# Fitting a helical minibinder to an ArsR-family regulator

The surface covered by this binder lay on a transcriptional regulator of the ArsR family. It comprised one face of a helix, the strand and loop leading into it, and the end of a neighbouring helix.

The target sequence: MGQDSRDRITLLPSEAGGVEMVAKFFRALGDPTRLRLLEFLLHGEHTVGECVSHVGLAQGRVSTHLACLADCGYVTARRDGRRTFYTVTDPRVADLILQARSLAADNAAALAACIRITPSSEESTR

The starting binder, 86 residues long: NIFERYSKEKIVKLMEIMERIVVKSSSKELKELAIEFFRALFEARQNRSEKNLERVEEVLKRFKKEFEKNKEELREIYEEFEEVLQ

Every structure and outcome here came from computation, so each is a plausible prediction that has not been tested by measurement.

At the start, the binder's first helix gathered around target His43, while its second ran from target Asp106 towards Thr89. All substitutions were in the binder, and each design was built on and compared with the best so far, the reference.

## Met15→Gln, Val22→Ile, Arg45→Tyr

Predicted binding under these substitutions was impaired. On the first helix, Gln15 gained a hydrogen bond to the backbone of target Leu42, and Ile22 reached target Leu98. On the second, Tyr45 lost arginine's bond to that same backbone, which may have outweighed the gains.

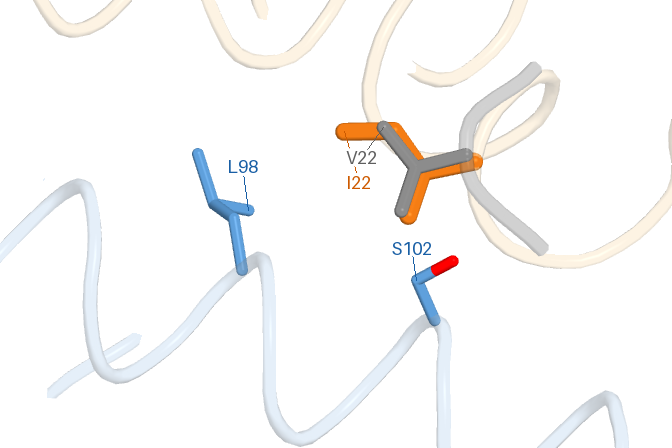
Val22→Ile beside target Leu98 and Ser102, with the old side chain gray, the new one orange and target residues blue. Here and below, any dashes link polar atoms that lie close in one sampled model; the text goes by what most predictions agree on, which may be fewer bonds.

## Glu19→Leu, Ile35→Leu, Arg45→His

Placed in the reference, this trio shifted predicted binding very unfavorably, leaving no reliable pose. Glu19 had hydrogen-bonded to target His43 and formed a salt bridge with target Arg101. Leucine can do neither, which offered one possible explanation.

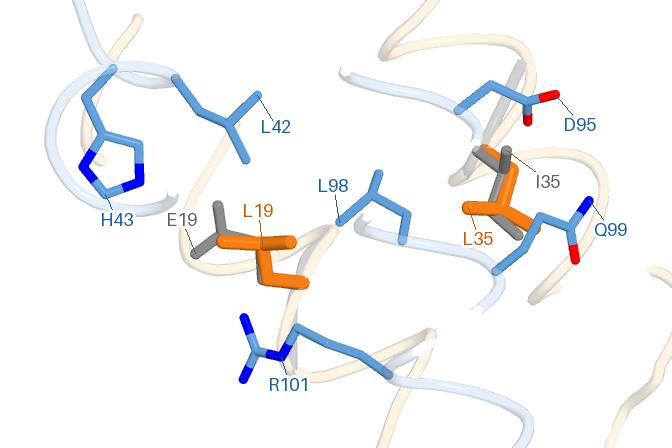
Glu19→Leu and Ile35→Leu, overlaid on the earlier pose near target His43, Leu98, Gln99 and Arg101.

## Val23→Lys, Phe38→Leu, Glu43→Phe

This variant was predicted to engage the target far less strongly than the reference, and its placement was uncertain. Shrinking Phe38 may have loosened packing against target Leu98, while Lys23 would have brought positive charge near target Arg101.

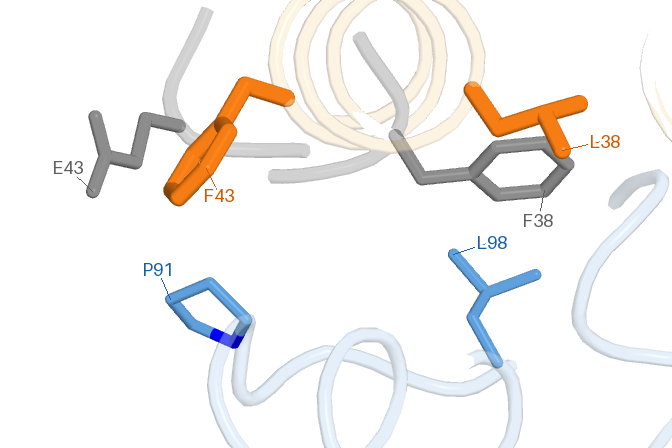
Phe38→Leu and Glu43→Phe with target Pro91 and Leu98.

## Glu16→Val, Glu19→Val, Phe38→Met

Computed binding deteriorated sharply, and no dependable complex emerged. Both glutamates had rested against target His43. Valine is short, cannot hydrogen-bond through its side chain and suits helices poorly, any of which could have mattered.

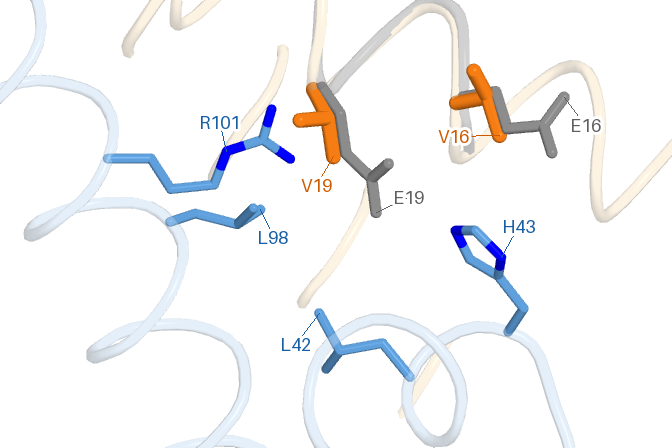
Glu19→Val and Glu16→Val, laid onto the earlier pose near target His43 and Arg101.

## Glu43→Val, Glu82→Gln

Predicted binding under this pair was improved, and it became the reference. Val43 lay against target Pro91 as glutamate had, and a nonpolar side chain plausibly suited that ring better. Position 82, on the third helix, had no lasting target contact before or after, but its contribution could not be separated.

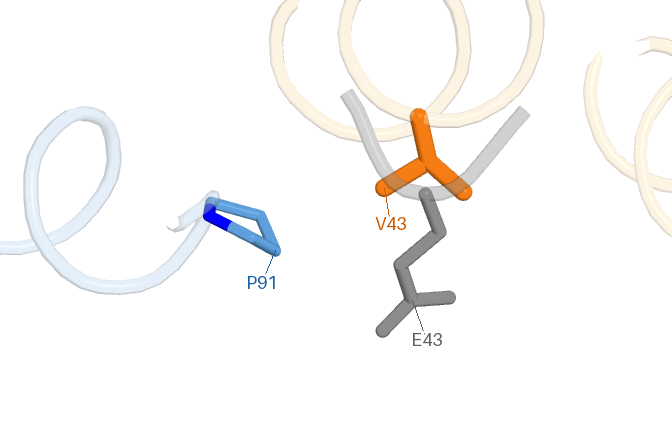
Glu43→Val beside target Pro91.

## Glu16→His, Val22→Tyr, Phe42→Ser

These substitutions moved modelled binding far below the reference, with no trustworthy pose. Consider what binder Phe42 had touched: target Leu42 and the whole stretch from Val88 to Pro91. Serine was probably too small to span that surface.

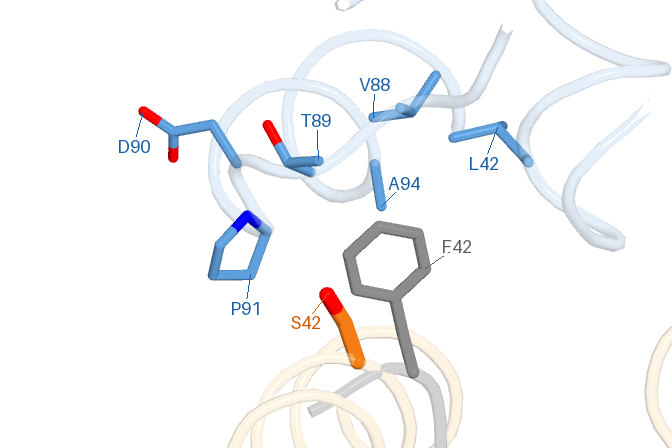
Phe42→Ser, overlaid on the earlier pose among target Leu42, Val88, Pro91 and Ala94.

## Glu16→Arg, Val23→Met, Leu60→Met

This design was expected to bind less strongly than the reference. Arg16 stayed against target His43, Met23 added target Ala105 to its position's contacts, and Met60 remained off the interface. Target His43 lost binder Val12 but gained Phe38, so the contacts gave no clear explanation.

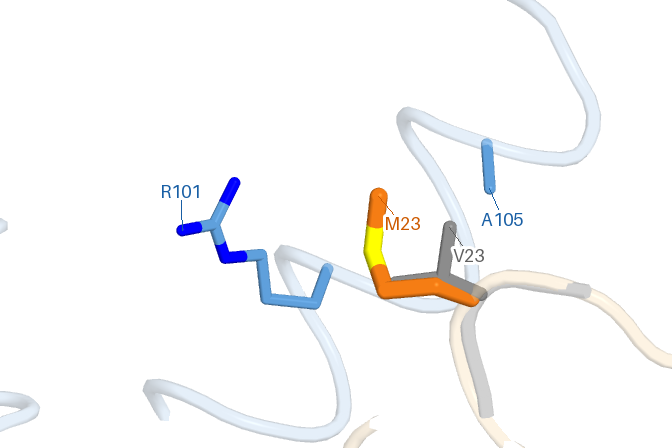
Val23→Met with target Arg101 and Ala105.

## Glu16→Ser, Val22→Glu, Val43→Ala

Predicted binding fell steeply, and the binder could not be placed with confidence. Val22 had nestled against target Arg101 and Ser102, where partly burying a charge may have been costly. The other substitutions shortened side chains that had touched target His43 and Pro91.

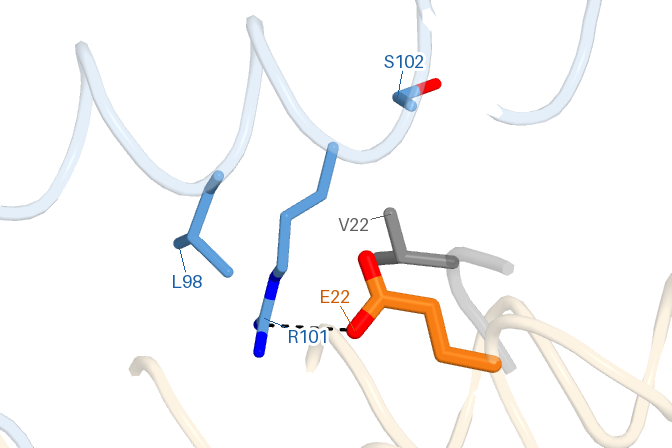
Val22→Glu with target Leu98, Arg101 and Ser102.

## Glu16→Lys, Arg45→Gln, Gln46→Arg

With these substitutions, computed binding was improved, and all three were carried forward. Gln46 had bonded to the backbone of target Thr89. Arg46 instead hydrogen-bonded to target Thr87 and the backbones of target Leu41, Leu42 and Val88. Arginine's reach and multiple donors plausibly let it bridge these separate segments, although it was never tried alone. Meanwhile, Lys16 still touched target His43, and Gln45 kept the backbone bond to that histidine while giving up the one to target Leu42.

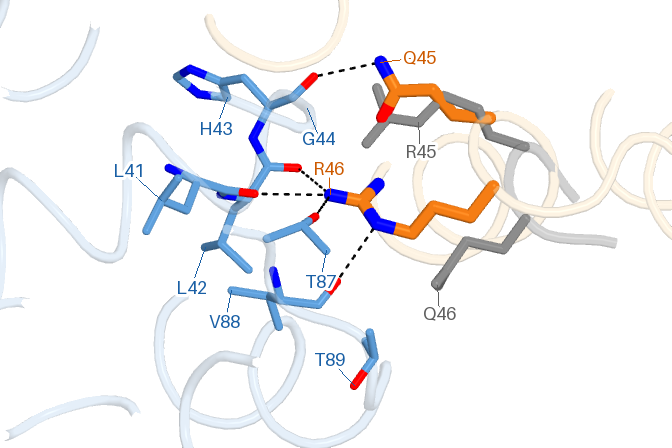
Gln46→Arg and Arg45→Gln with target Leu41 to Gly44 and Thr87 to Thr89.

## Glu19→Asp, Lys31→His

In the new reference, this pair shifted predicted binding very unfavorably and left the pose unresolved. Glu19 had bonded to target His43, and Lys31 to target Ser102 and Asp106. The shorter replacements may have struggled to reach those partners, and histidine is usually uncharged.

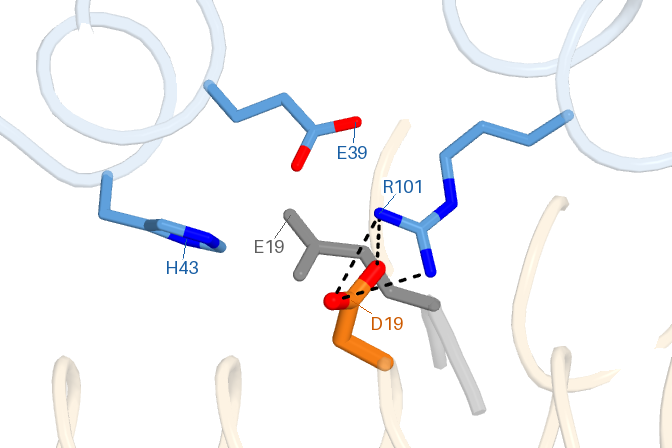
Glu19→Asp with target Glu39, His43 and Arg101.

## Val23→Ala, Ile35→Val, Gln45→Lys

The modelled variant engaged the target far less strongly. Ala23 only grazed target Arg101 and Ala105, and Val35 only grazed target Leu98 and Gln99, where the larger originals had made firm contact. Lys45 kept the backbone bond to target His43, but Arg46 lost its bonds to target Thr87 and Val88. The trimming seemed to loosen the wider fit.

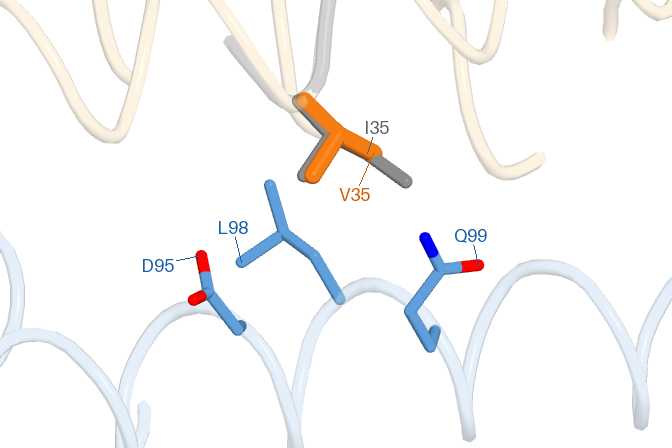
Ile35→Val with target Asp95, Leu98 and Gln99.

## Val12→Leu, Glu32→Leu

Expected binding deteriorated greatly. Little changed locally: Leu12 still touched target His43, and Leu32 still brushed target Gln99. However, binder Met15 and Lys16 came away from target His43, and Val22 from target Leu98, perhaps because the first helix was displaced.

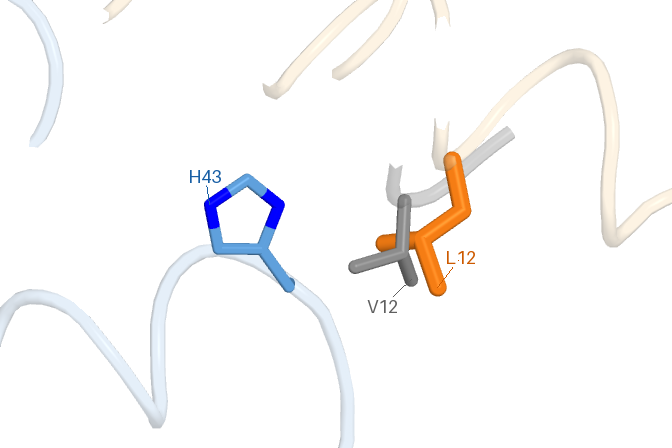
Val12→Leu beside target His43.

## Lys16→Ser, Arg39→Tyr

Predicted binding under this pair was severely impaired, with no credible pose. Arg39, on the second helix, had lain against target Pro91 and formed a salt bridge with target Asp95. Neutral tyrosine could not replace that pairing, and Ser16 may have fallen short of target His43.

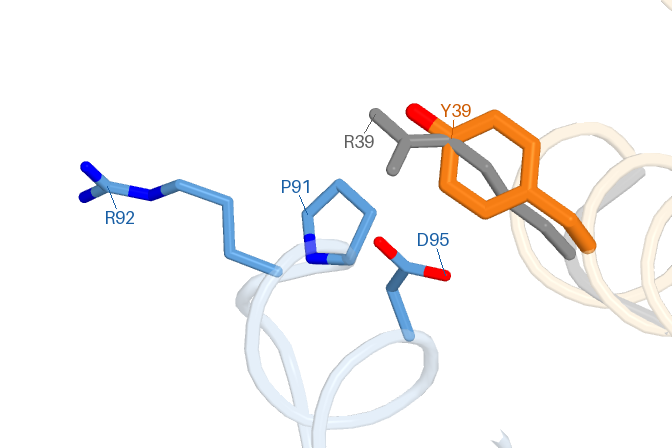
Arg39→Tyr with target Pro91, Arg92 and Asp95.

## Ile2→Leu, Phe38→Tyr, Arg48→Lys

These substitutions shifted computed binding favorably, and the design became the reference. Tyr38 kept phenylalanine's contacts with target Ala94 and Leu98 but lost target Leu42. Neither loop position, 2 or 48, held the target before or after. Elsewhere, Lys31 gained a bond to the backbone of target Ser102, which may have helped, but no single substitution could be credited.

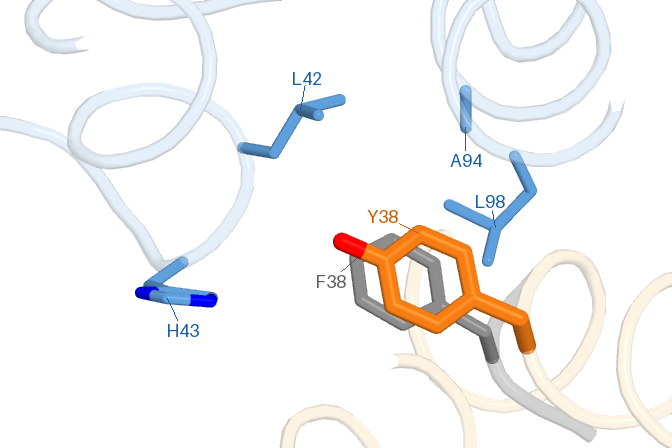
Phe38→Tyr with target Leu42, His43, Ala94 and Leu98.

## Val12→Ile, Tyr38→His, Arg46→Gln

This variant was predicted to hold the target less strongly. Ile12 still met target His43, while His38 kept target Leu98 but lost Ala94. Returning to glutamine at binder position 46 removed arginine's hydrogen-bond network, a likely contributor to the decline.

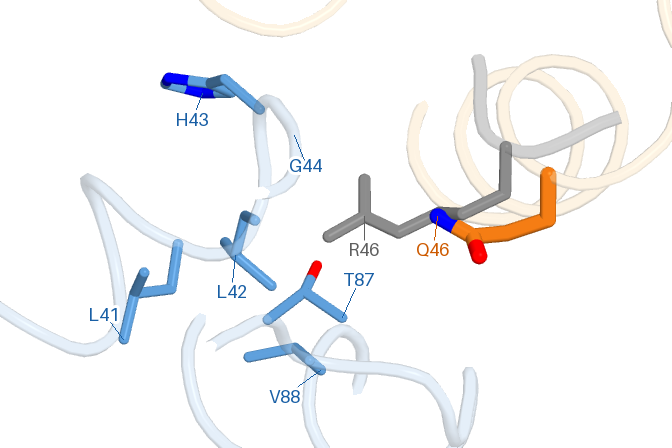
Arg46→Gln with target Leu41 to Gly44, Thr87 and Val88.

## Glu19→Asp, Lys31→Ser, Arg46→Val

Modelled binding dropped far below the reference. Asp19 formed a salt bridge with target Arg101 but let go of target His43. Ser31 lost the bonds to target Ser102 and Asp106, and Val46 merely skimmed target Val88. Losing polar anchors at both ends probably outweighed the new contacts.

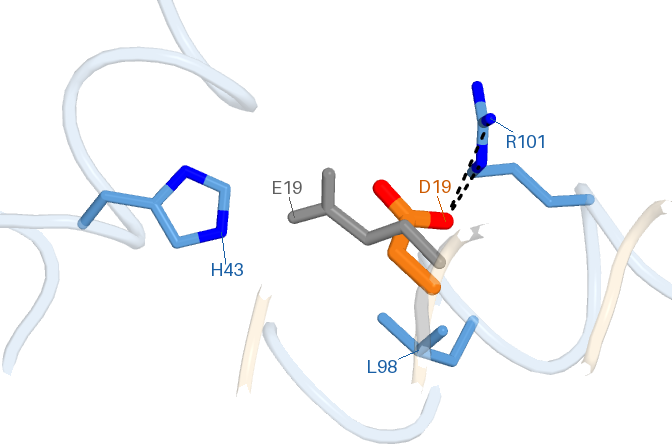
Glu19→Asp with target His43, Leu98 and Arg101.

## Val22→Asn, Lys31→Glu, Tyr38→Leu

Here predicted binding was greatly impaired, and the arrangement was uncertain. Glu31 would have faced target Asp106 with a like charge, while Asn22 and Leu38 may have disturbed the packing around target Leu98.

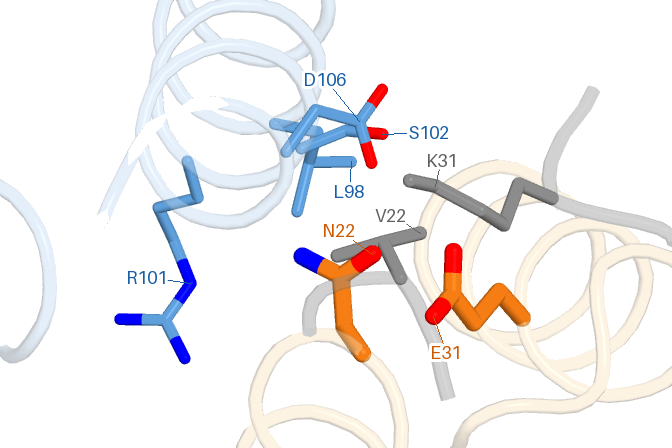
Val22→Asn and Lys31→Glu with target Leu98, Arg101, Ser102 and Asp106.

## Glu19→Leu, Val22→Asn, Tyr38→Met

Introduced into the reference, these substitutions pushed computed binding sharply down and gave no convincing pose. All three original side chains had touched target Leu98, so its covering may have been disrupted. Leucine also could not keep glutamate's hydrogen bond to target His43.

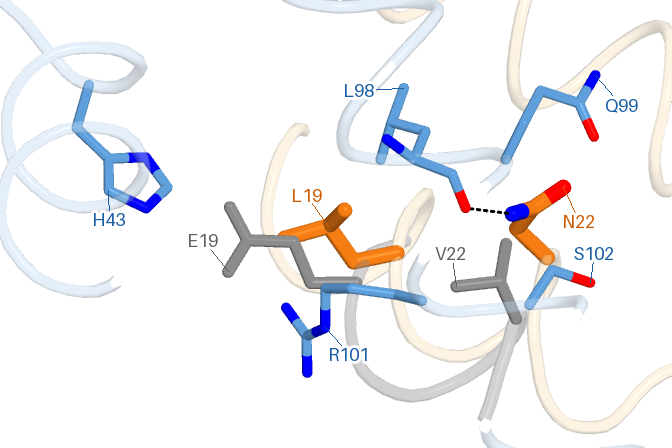
Glu19→Leu and Val22→Asn, laid onto the earlier pose near target His43, Leu98 and Ser102.

## Lys31→Tyr, Ile35→Phe, Phe42→Met

This design was expected to engage the target far more weakly, and could not be reliably positioned. It removed the charge paired with target Asp106, added bulk beside target Leu98 and Gln99, and took away the ring beside target Pro91. Any of these could have unseated the second helix.

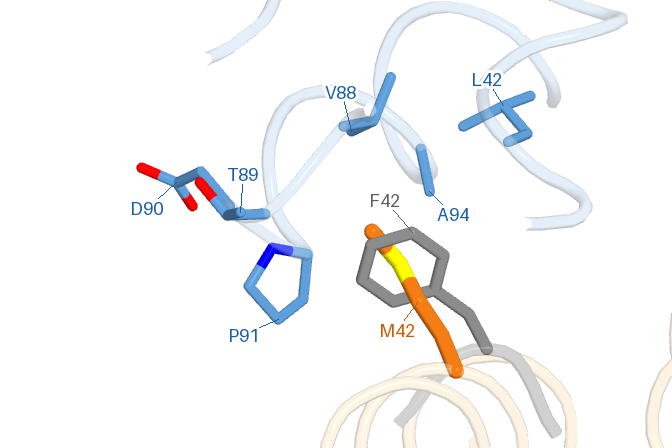
Phe42→Met with target Leu42, Val88 to Pro91, and Ala94.

## What the predictions favored

The best design came from the step that introduced Ile2→Leu, Phe38→Tyr and Arg48→Lys. It also carried Glu16→Lys, Glu43→Val, Arg45→Gln, Gln46→Arg and Glu82→Gln. Its predicted binding was far better than the starting binder's, and its interface was modelled with confidence.

The final sequence: NLFERYSKEKIVKLMKIMERIVVKSSSKELKELAIEFYRALFVAQRNKSEKNLERVEEVLKRFKKEFEKNKEELREIYEEFQEVLQ

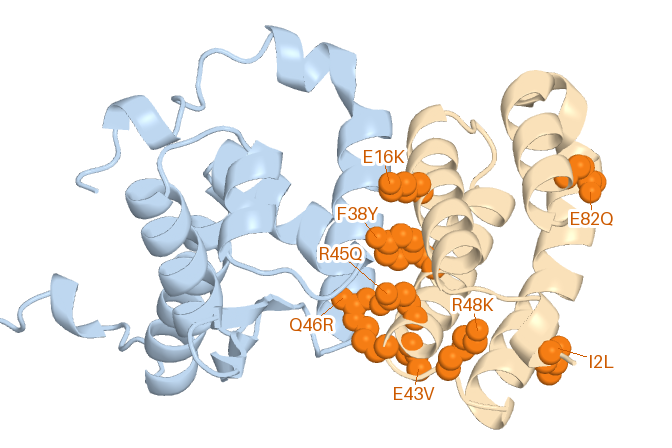
The whole final complex, with the target pale blue, the binder pale orange and side chains that differ from the start as orange spheres.

So what did this target want? Because substitutions always came in groups, the preferences remained inferences. The predictions favored a well-packed centre: binder Val22, Ile35 and an aromatic Tyr38 around target Leu98, with the Phe42 ring and a small nonpolar Val43 beside target Pro91.

Around that centre, they favored long, charged side chains. Binder Glu19 reached target His43, Lys31 paired with target Asp106, Arg39 paired with target Asp95, and Arg46 donated hydrogen bonds to the target's backbone.

The predictions argued against shortening or neutralizing those anchors, making position 22 polar, resizing Ile35, or removing the rings at positions 38 and 42. Even conservative substitutions such as Glu19→Asp and Ile35→Val appeared only in designs with much poorer predicted binding, suggesting that this surface needed the reach of each side chain as well as its chemistry.